# Editing an antibody against a Bdellovibrio acetyltransferase

The starting design is an antibody Fv modelled against a putative acetyltransferase from Bdellovibrio, with both chains meeting the target.

Target sequence: MKVENRLNDKFVLAIPGAGEGVLSYRRGRNNALDLYSTVVPEAARGQNLGDKLVRAALDFAKQEGVKVIPTCPYVAHWFSKHPEESGMLL

Starting design: VH: EVQLVQSGAEVKKPGESLKISCKGSGYTSTDDAIGWVRQMPGKGLEWMGMIIPVISYTRYSPSFQGQVTISADKSITTAYLQWSSLKASDTAMYYCARYSLTDEFLTVDPWGQGTLVTVSS VL: DIVMTQTPLSSPVTLGQPASISCRSSQSLLNEYGNDSLSWLQQRPGQPPRLLIYKASSRASGVPDRFSGSGAGTDFTLKISRVEAEDVGVYYCMQLAYLPFTFGGGTKVEIK

H: and L: mark the antibody's heavy and light chains, and unprefixed residues belong to the target. Numbering runs sequentially along each chain, not by an antibody scheme.

The heavy chain covers the target's helical surface from Ala76 to Ser86. H:Asp31 forms a salt bridge with Lys81, and H:Tyr57 rests against Pro70 and Leu89. On the light chain, CDR-L1 meets Thr38 and Tyr74, while CDR-L3 reaches Ser37, Thr71 and Pro73.

All structures here are predictions, and every binding outcome is computed from them, not measured. Each trial edits the current lead, and only improvements carry forward.

## Trial 1: L:p.Ala97Met

Q: Is predicted binding stronger or weaker with L:p.Ala97Met?

A: Weaker. L:Ala97 in CDR-L3 only grazes Pro73, and the methionine variant cannot be placed reliably on the target. There may be too little room for a long side chain.

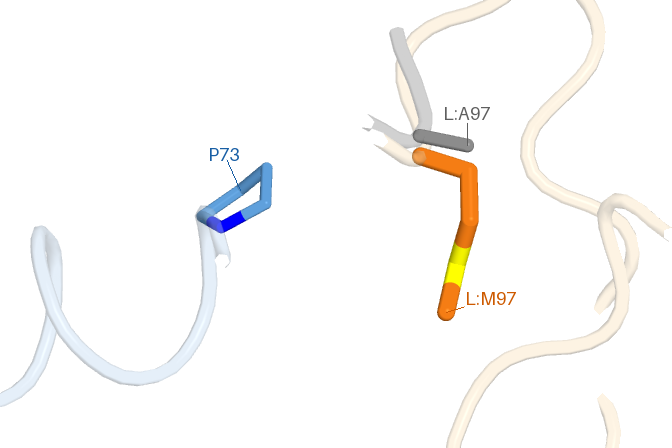
L:p.Ala97Met beside Pro73, with the old side chain gray, the new one orange and the target blue. The close-ups each come from a single predicted structure, whose polar contacts are dashed; the text counts only contacts that most of the models share.

## Trial 2: H:p.Thr102Leu

Q: How does H:p.Thr102Leu affect recognition of the target?

A: Predicted recognition suffers. H:Thr102 in CDR-H3 has no consistent target contact, and the leucine variant's placement is uncertain, so contacts don't explain the loss.

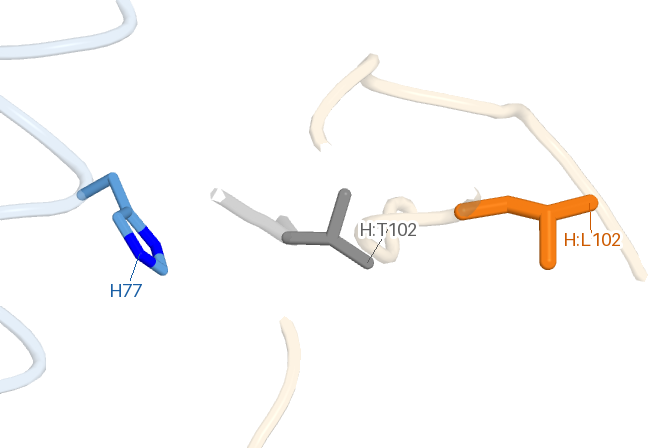
H:p.Thr102Leu laid onto the earlier design's pose, with His77.

## Trial 3: L:p.Tyr33Gln/L:p.Leu99Pro

Q: Does L:p.Tyr33Gln/L:p.Leu99Pro make the antibody bind better?

A: No, it is predicted to bind far worse. L:Tyr33 skims Arg45 and Tyr74, and L:Leu99 leans on Thr71, but the variant has no dependable binding geometry. Proline may distort CDR-L3, though either edit could be responsible.

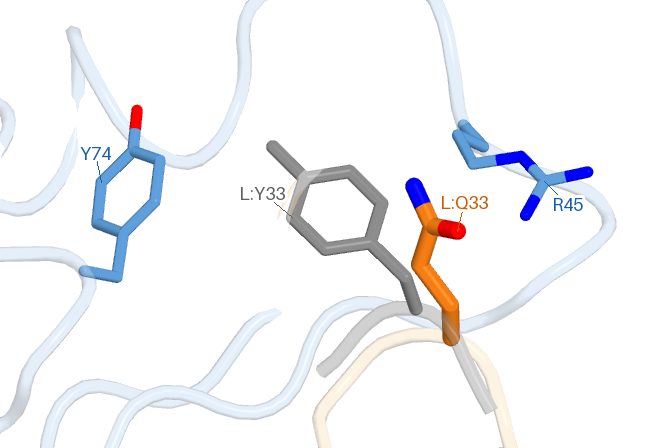
L:p.Tyr33Gln with Arg45 and Tyr74.

## Trial 4: L:p.Phe101Tyr

Q: Which is predicted to bind more tightly, L:p.Phe101Tyr or the current lead?

A: Neither; they look equivalent. Both rings sit against Pro73, and tyrosine adds a hydrogen bond to His77. The pose shifts, however: H:Arg59 loses Thr71, and the Lys81 salt bridge passes from H:Asp31 to H:Asp32. Gains and losses may cancel.

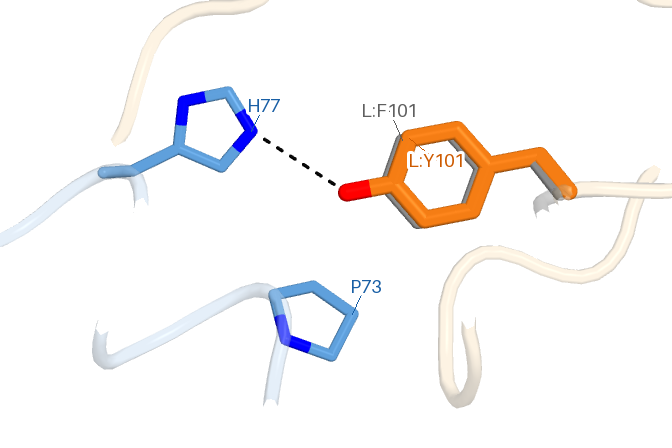
L:p.Phe101Tyr with Pro73 and His77, the old binder laid onto the new pose.

## Trial 5: L:p.Tyr98Gln

Q: Does L:p.Tyr98Gln strengthen or weaken the modelled complex?

A: It strengthens it greatly, and this variant becomes the current lead. Tyrosine at this CDR-L3 position touches Ser37, whereas glutamine settles against Tyr36 and Thr71. Elsewhere, L:Glu32 gains backbone hydrogen bonds with Thr38 and Val40, and H:Leu106 reaches Pro73. The slimmer side chain may let CDR-L1 line up along the target's strand.

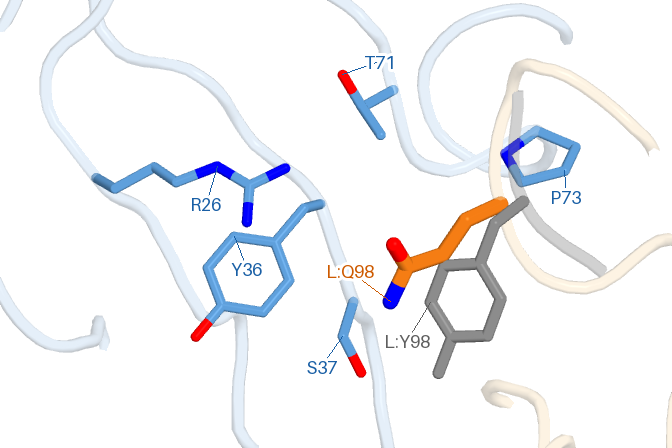
L:p.Tyr98Gln with Tyr36, Ser37 and Thr71.

## Trial 6: H:p.Ala33Phe/L:p.Leu99Ile

Q: Stronger or weaker: which describes predicted binding for H:p.Ala33Phe/L:p.Leu99Ile?

A: Stronger, and both edits carry forward. H:Ala33 in CDR-H1 makes no lasting contact, but phenylalanine reaches Ala76 and His77 on the helix. L:Ile99 keeps leucine's packing and backbone hydrogen bond with Thr71, while H:Tyr57 gains a hydrogen bond to the Leu90 backbone. The ring plausibly fills a gap, although this trial cannot separate the edits.

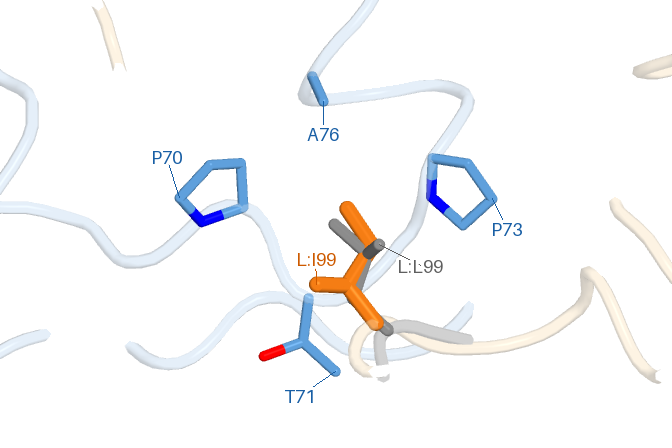
L:p.Leu99Ile with Pro70, Thr71, Pro73 and Ala76.

## Trial 7: H:p.Phe105Gly/L:p.Asn31Met

Q: What does H:p.Phe105Gly/L:p.Asn31Met do to recognition?

A: Predicted recognition improves, and both edits join the current lead. L:Asn31 only brushes Thr38 and Val39, whereas methionine lies against Pro73, a good nonpolar match. L:Leu30 gains contact with Val39, and the backbone bond to Val40 moves from L:Glu32 to L:Tyr33. Neither H:Phe105 nor its glycine replacement steadily touches the target, so any contribution there is probably indirect.

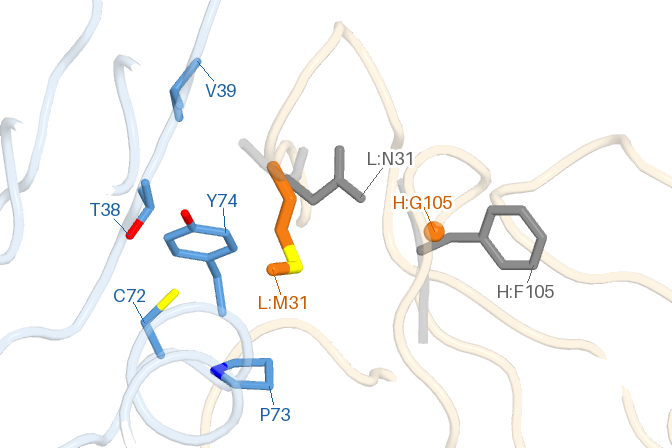
L:p.Asn31Met/H:p.Phe105Gly with Thr38, Val39 and Pro73.

## Trial 8: H:p.Asp103Ala/L:p.Ala97Leu

Q: Does H:p.Asp103Ala/L:p.Ala97Leu improve binding?

A: No, predicted binding is worse. H:Asp103 holds Arg45 through a salt bridge and a backbone hydrogen bond, both lost with alanine. L:Leu97 stays as marginal to the interface as the alanine it replaces, and CDR-L1 loses contacts with Val39, Pro73 and Tyr74. Lost charge pairing, crowding or both could be the cause.

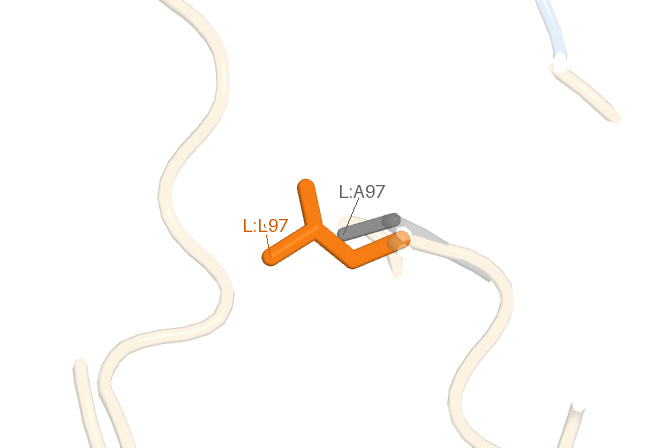
L:p.Ala97Leu, with no target residue near enough to draw.

## Trial 9: H:p.Tyr57Arg

Q: Between H:p.Tyr57Arg and the current lead, which is expected to bind more tightly?

A: The current lead, by far. H:Tyr57 in CDR-H2 lies against Pro70 and Leu89 and hydrogen bonds to the Leu90 backbone. With arginine, no convincing arrangement emerges. A flexible, charged side chain probably suits this nonpolar patch poorly.

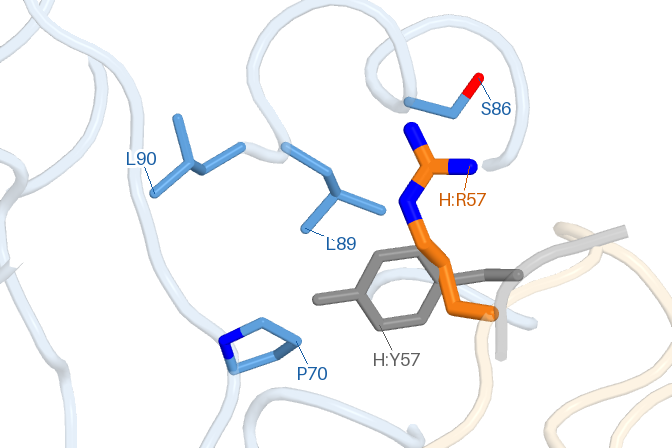
H:p.Tyr57Arg with Pro70, Ser86, Leu89 and Leu90.

## Trial 10: L:p.Leu30Val/L:p.Met31Tyr

Q: Does L:p.Leu30Val/L:p.Met31Tyr strengthen or weaken the predicted complex?

A: It does neither. The shorter valine nearly loses Val39, and tyrosine trades methionine's Pro73 packing for glancing contacts around it. L:Tyr33 picks up Pro41, which may compensate.

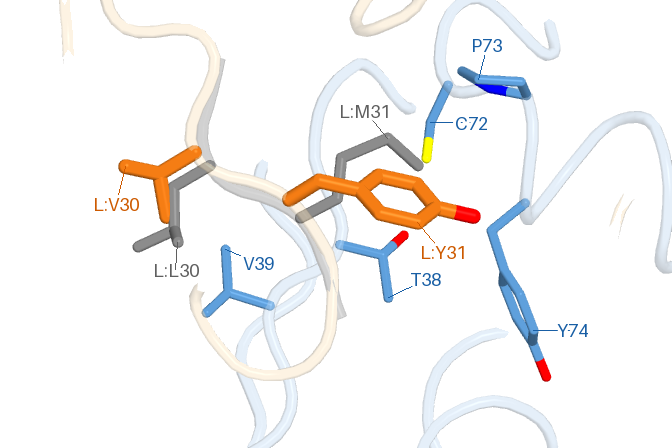
L:p.Met31Tyr/L:p.Leu30Val with Thr38, Val39, Pro73 and Tyr74.

## Trial 11: H:p.Phe33Glu/L:p.Leu30His

Q: Is computed binding stronger or weaker with H:p.Phe33Glu/L:p.Leu30His?

A: Much weaker. Glutamate scarcely reaches Ala76 and His77, which phenylalanine covers, and histidine keeps little of leucine's contact with Val39. CDR-L1 also loses packing against Val40 and Glu42. Both edits replace nonpolar side chains with polar ones, so either could account for the drop.

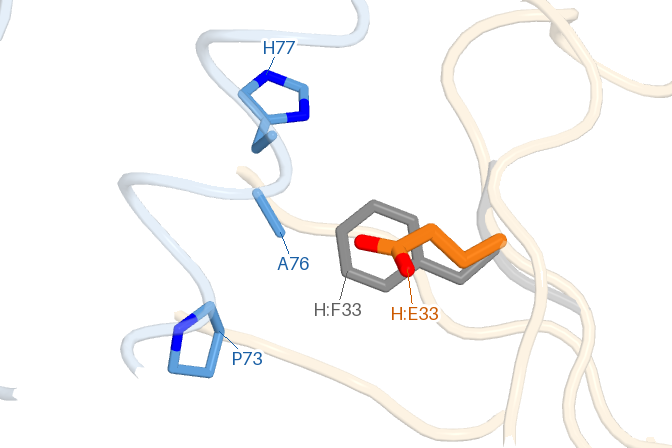
H:p.Phe33Glu with Pro73, Ala76 and His77.

## Trial 12: H:p.Leu106Ile

Q: How does recognition respond to H:p.Leu106Ile?

A: Predicted recognition looks essentially the same. Isoleucine keeps leucine's contact with Pro73 and adds Tyr74, while L:Glu32 loses Tyr74 and L:Leu30 loses Val39. These similarly sized hydrophobic residues seem interchangeable at this CDR-H3 position.

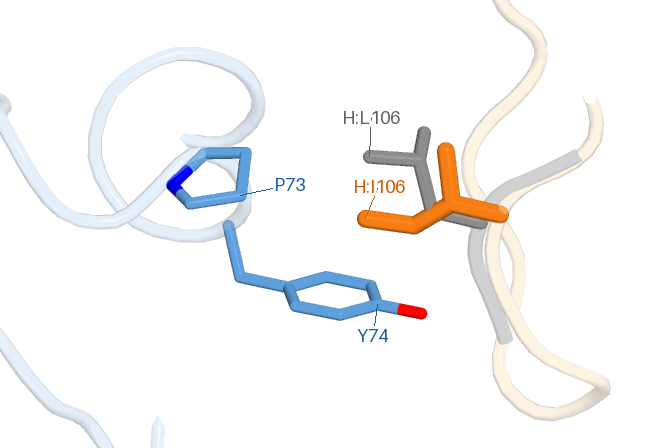
H:p.Leu106Ile with Pro73 and Tyr74.

## Trial 13: H:p.Asp31His/L:p.Ala97Val

Q: Does the antibody bind better with H:p.Asp31His/L:p.Ala97Val?

A: No, predicted binding stays about the same. Histidine gives up aspartate's salt bridge but still touches Lys81 and hydrogen bonds to the Ser80 backbone, perhaps an even trade. L:Val97, like alanine, only skims Tyr36 and the stretch from Thr71 to Pro73.

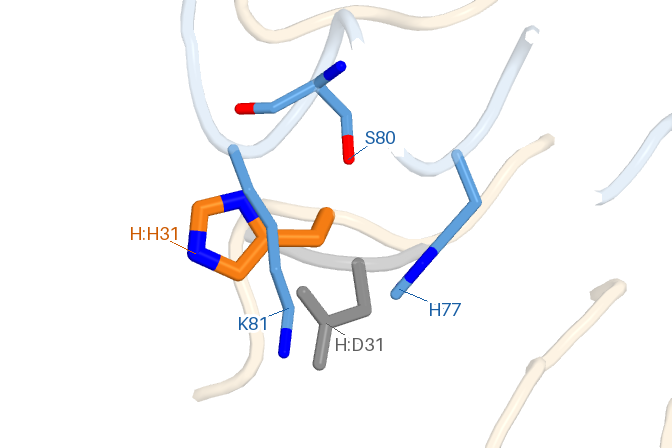
H:p.Asp31His with His77, Ser80 and Lys81.

## Trial 14: H:p.Leu101Ile/L:p.Tyr33Trp

Q: Which binds more tightly in the model, H:p.Leu101Ile/L:p.Tyr33Trp or the current lead?

A: Neither; they look alike. Isoleucine preserves leucine's contacts with Tyr74 and His77. Tryptophan, like tyrosine, lies against Val40, Glu42 and Arg45 and keeps the backbone bond to Val40. Similar chemistry appears to do the same job at each site.

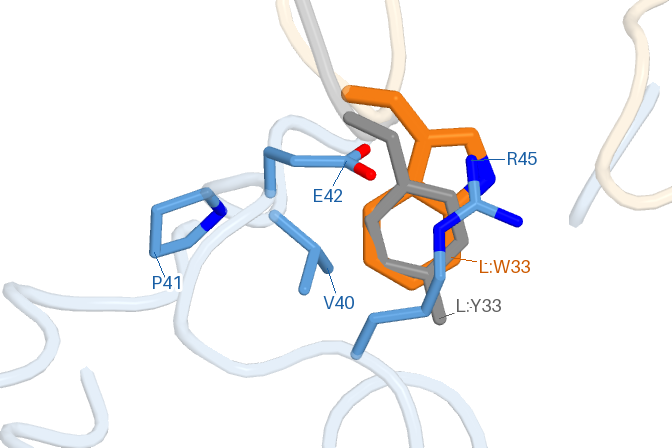
L:p.Tyr33Trp with Val40, Pro41, Glu42 and Arg45.

## Trial 15: L:p.Met31Asn/L:p.Ile99Leu

Q: Does L:p.Met31Asn/L:p.Ile99Leu strengthen or weaken the complex?

A: It is predicted to weaken it. Both edits restore starting residues. Asparagine loses methionine's contact with Pro73 and just grazes Thr38, while leucine keeps isoleucine's hold on Thr71. H:Leu101 also loses Tyr74, and L:Leu30 loses Val39. Reduced nonpolar packing is a plausible cause.

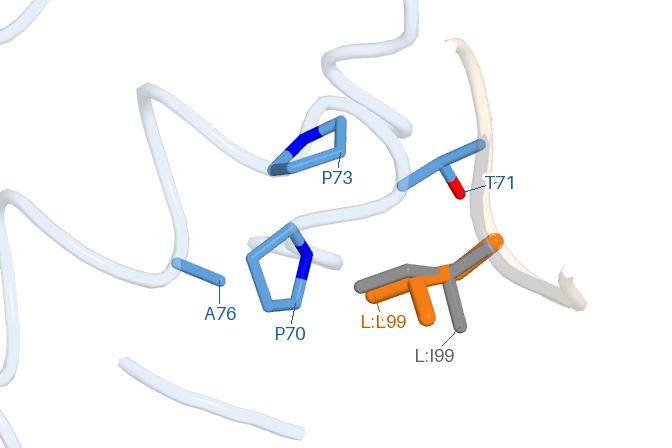
L:p.Ile99Leu with Pro70, Thr71, Pro73 and Ala76.

## Trial 16: H:p.Tyr57Gln/L:p.Ile99Phe

Q: Stronger or weaker: what is the binding prediction for H:p.Tyr57Gln/L:p.Ile99Phe?

A: Far weaker. Glutamine keeps Leu89 but loses tyrosine's Pro70 contact and Leu90 hydrogen bond. L:Phe99 spreads onto Pro73 and Ala76 but loses the backbone bond with Thr71. Either loss could outweigh the added packing.

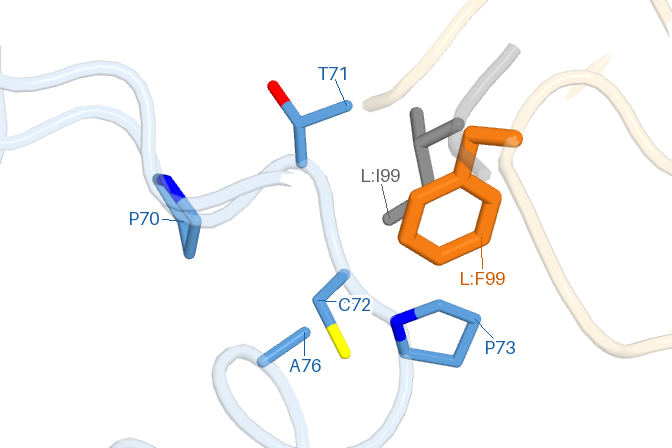
L:p.Ile99Phe with Thr71, Pro73 and Ala76.

## Trial 17: L:p.Ile99Leu

Q: What effect does L:p.Ile99Leu alone have on recognition?

A: Predicted recognition is essentially unchanged. Both residues touch Thr71 and bond to its backbone. H:Arg59 switches its hydrogen bond from Pro70 to Thr71, and H:Tyr57 loses its bond to Leu90. By inference, H:Phe33 likely drives the gain in trial 6, and losing L:Met31 the decline in trial 15.

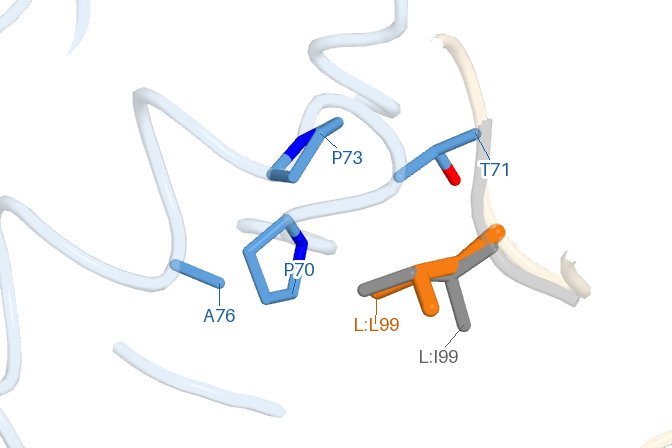
L:p.Ile99Leu with Pro70, Thr71, Pro73 and Ala76.

## Trial 18: H:p.Phe33His

Q: Does H:p.Phe33His make binding better?

A: No, predicted binding is about level. Histidine covers Ala76 and His77 as phenylalanine does and adds a hydrogen bond to Ser80, while H:Asp31 loses its salt bridge and H:Ile55 loses Phe79. A flat ring seems to serve here even when polar.

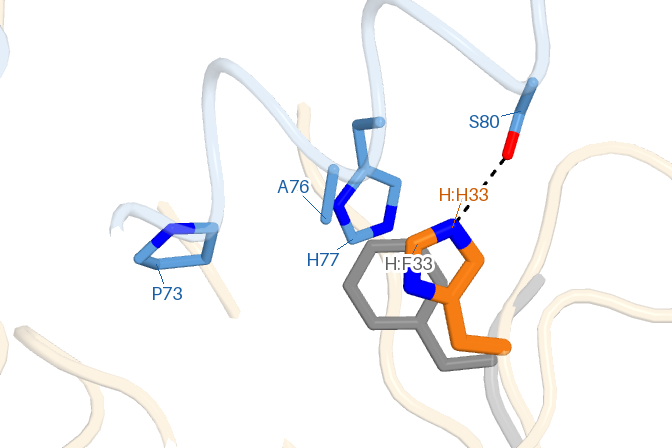
H:p.Phe33His with Ala76, His77 and Ser80.

## What this target wants from a binder

The best design comes from trial 7 and carries H:p.Ala33Phe/H:p.Phe105Gly/L:p.Asn31Met/L:p.Tyr98Gln/L:p.Leu99Ile. It is predicted to bind far better than the start, with a confidently modelled interface.

Final design: VH: EVQLVQSGAEVKKPGESLKISCKGSGYTSTDDFIGWVRQMPGKGLEWMGMIIPVISYTRYSPSFQGQVTISADKSITTAYLQWSSLKASDTAMYYCARYSLTDEGLTVDPWGQGTLVTVSS VL: DIVMTQTPLSSPVTLGQPASISCRSSQSLLMEYGNDSLSWLQQRPGQPPRLLIYKASSRASGVPDRFSGSGAGTDFTLKISRVEAEDVGVYYCMQLAQIPFTFGGGTKVEIK

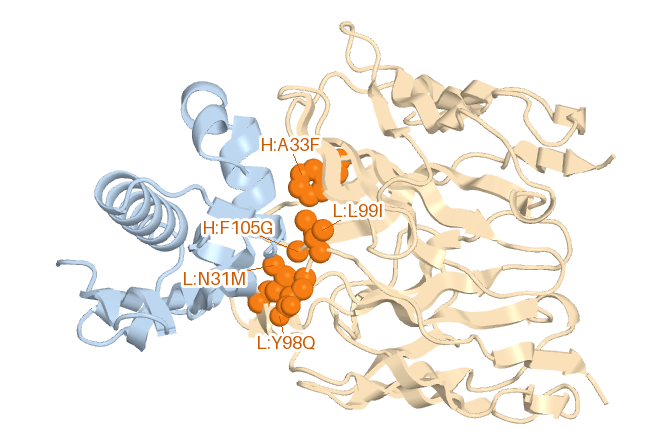
The whole final complex, with the target pale blue, the binder pale orange and side chains that differ from the start as orange spheres.

On the heavy chain, the predictions favor rings: tyrosine at H:57 against Pro70 and Leu89, and phenylalanine or histidine at H:33 against Ala76 and His77. Around Pro73 and Tyr74 they favor nonpolar packing, with leucine or isoleucine at H:101 and H:106, an aromatic at L:101, and methionine over asparagine at L:31, where tyrosine also appears tolerated.

Glutamine in place of tyrosine at L:98 gives the largest predicted gain. The favored light chain also forms backbone hydrogen bonds, from CDR-L1 to Thr38 and Val40, and from leucine or isoleucine at L:99 to Thr71. The salt bridge to Lys81 looks replaceable, while the one between H:Asp103 and Arg45 may be worth keeping.

The predictions disfavor arginine at H:57, methionine at L:97 and leucine at H:102. With less certainty, because these come only in paired edits, they also argue against glutamine at H:57, glutamate at H:33, leucine at L:97, and proline or phenylalanine at L:99.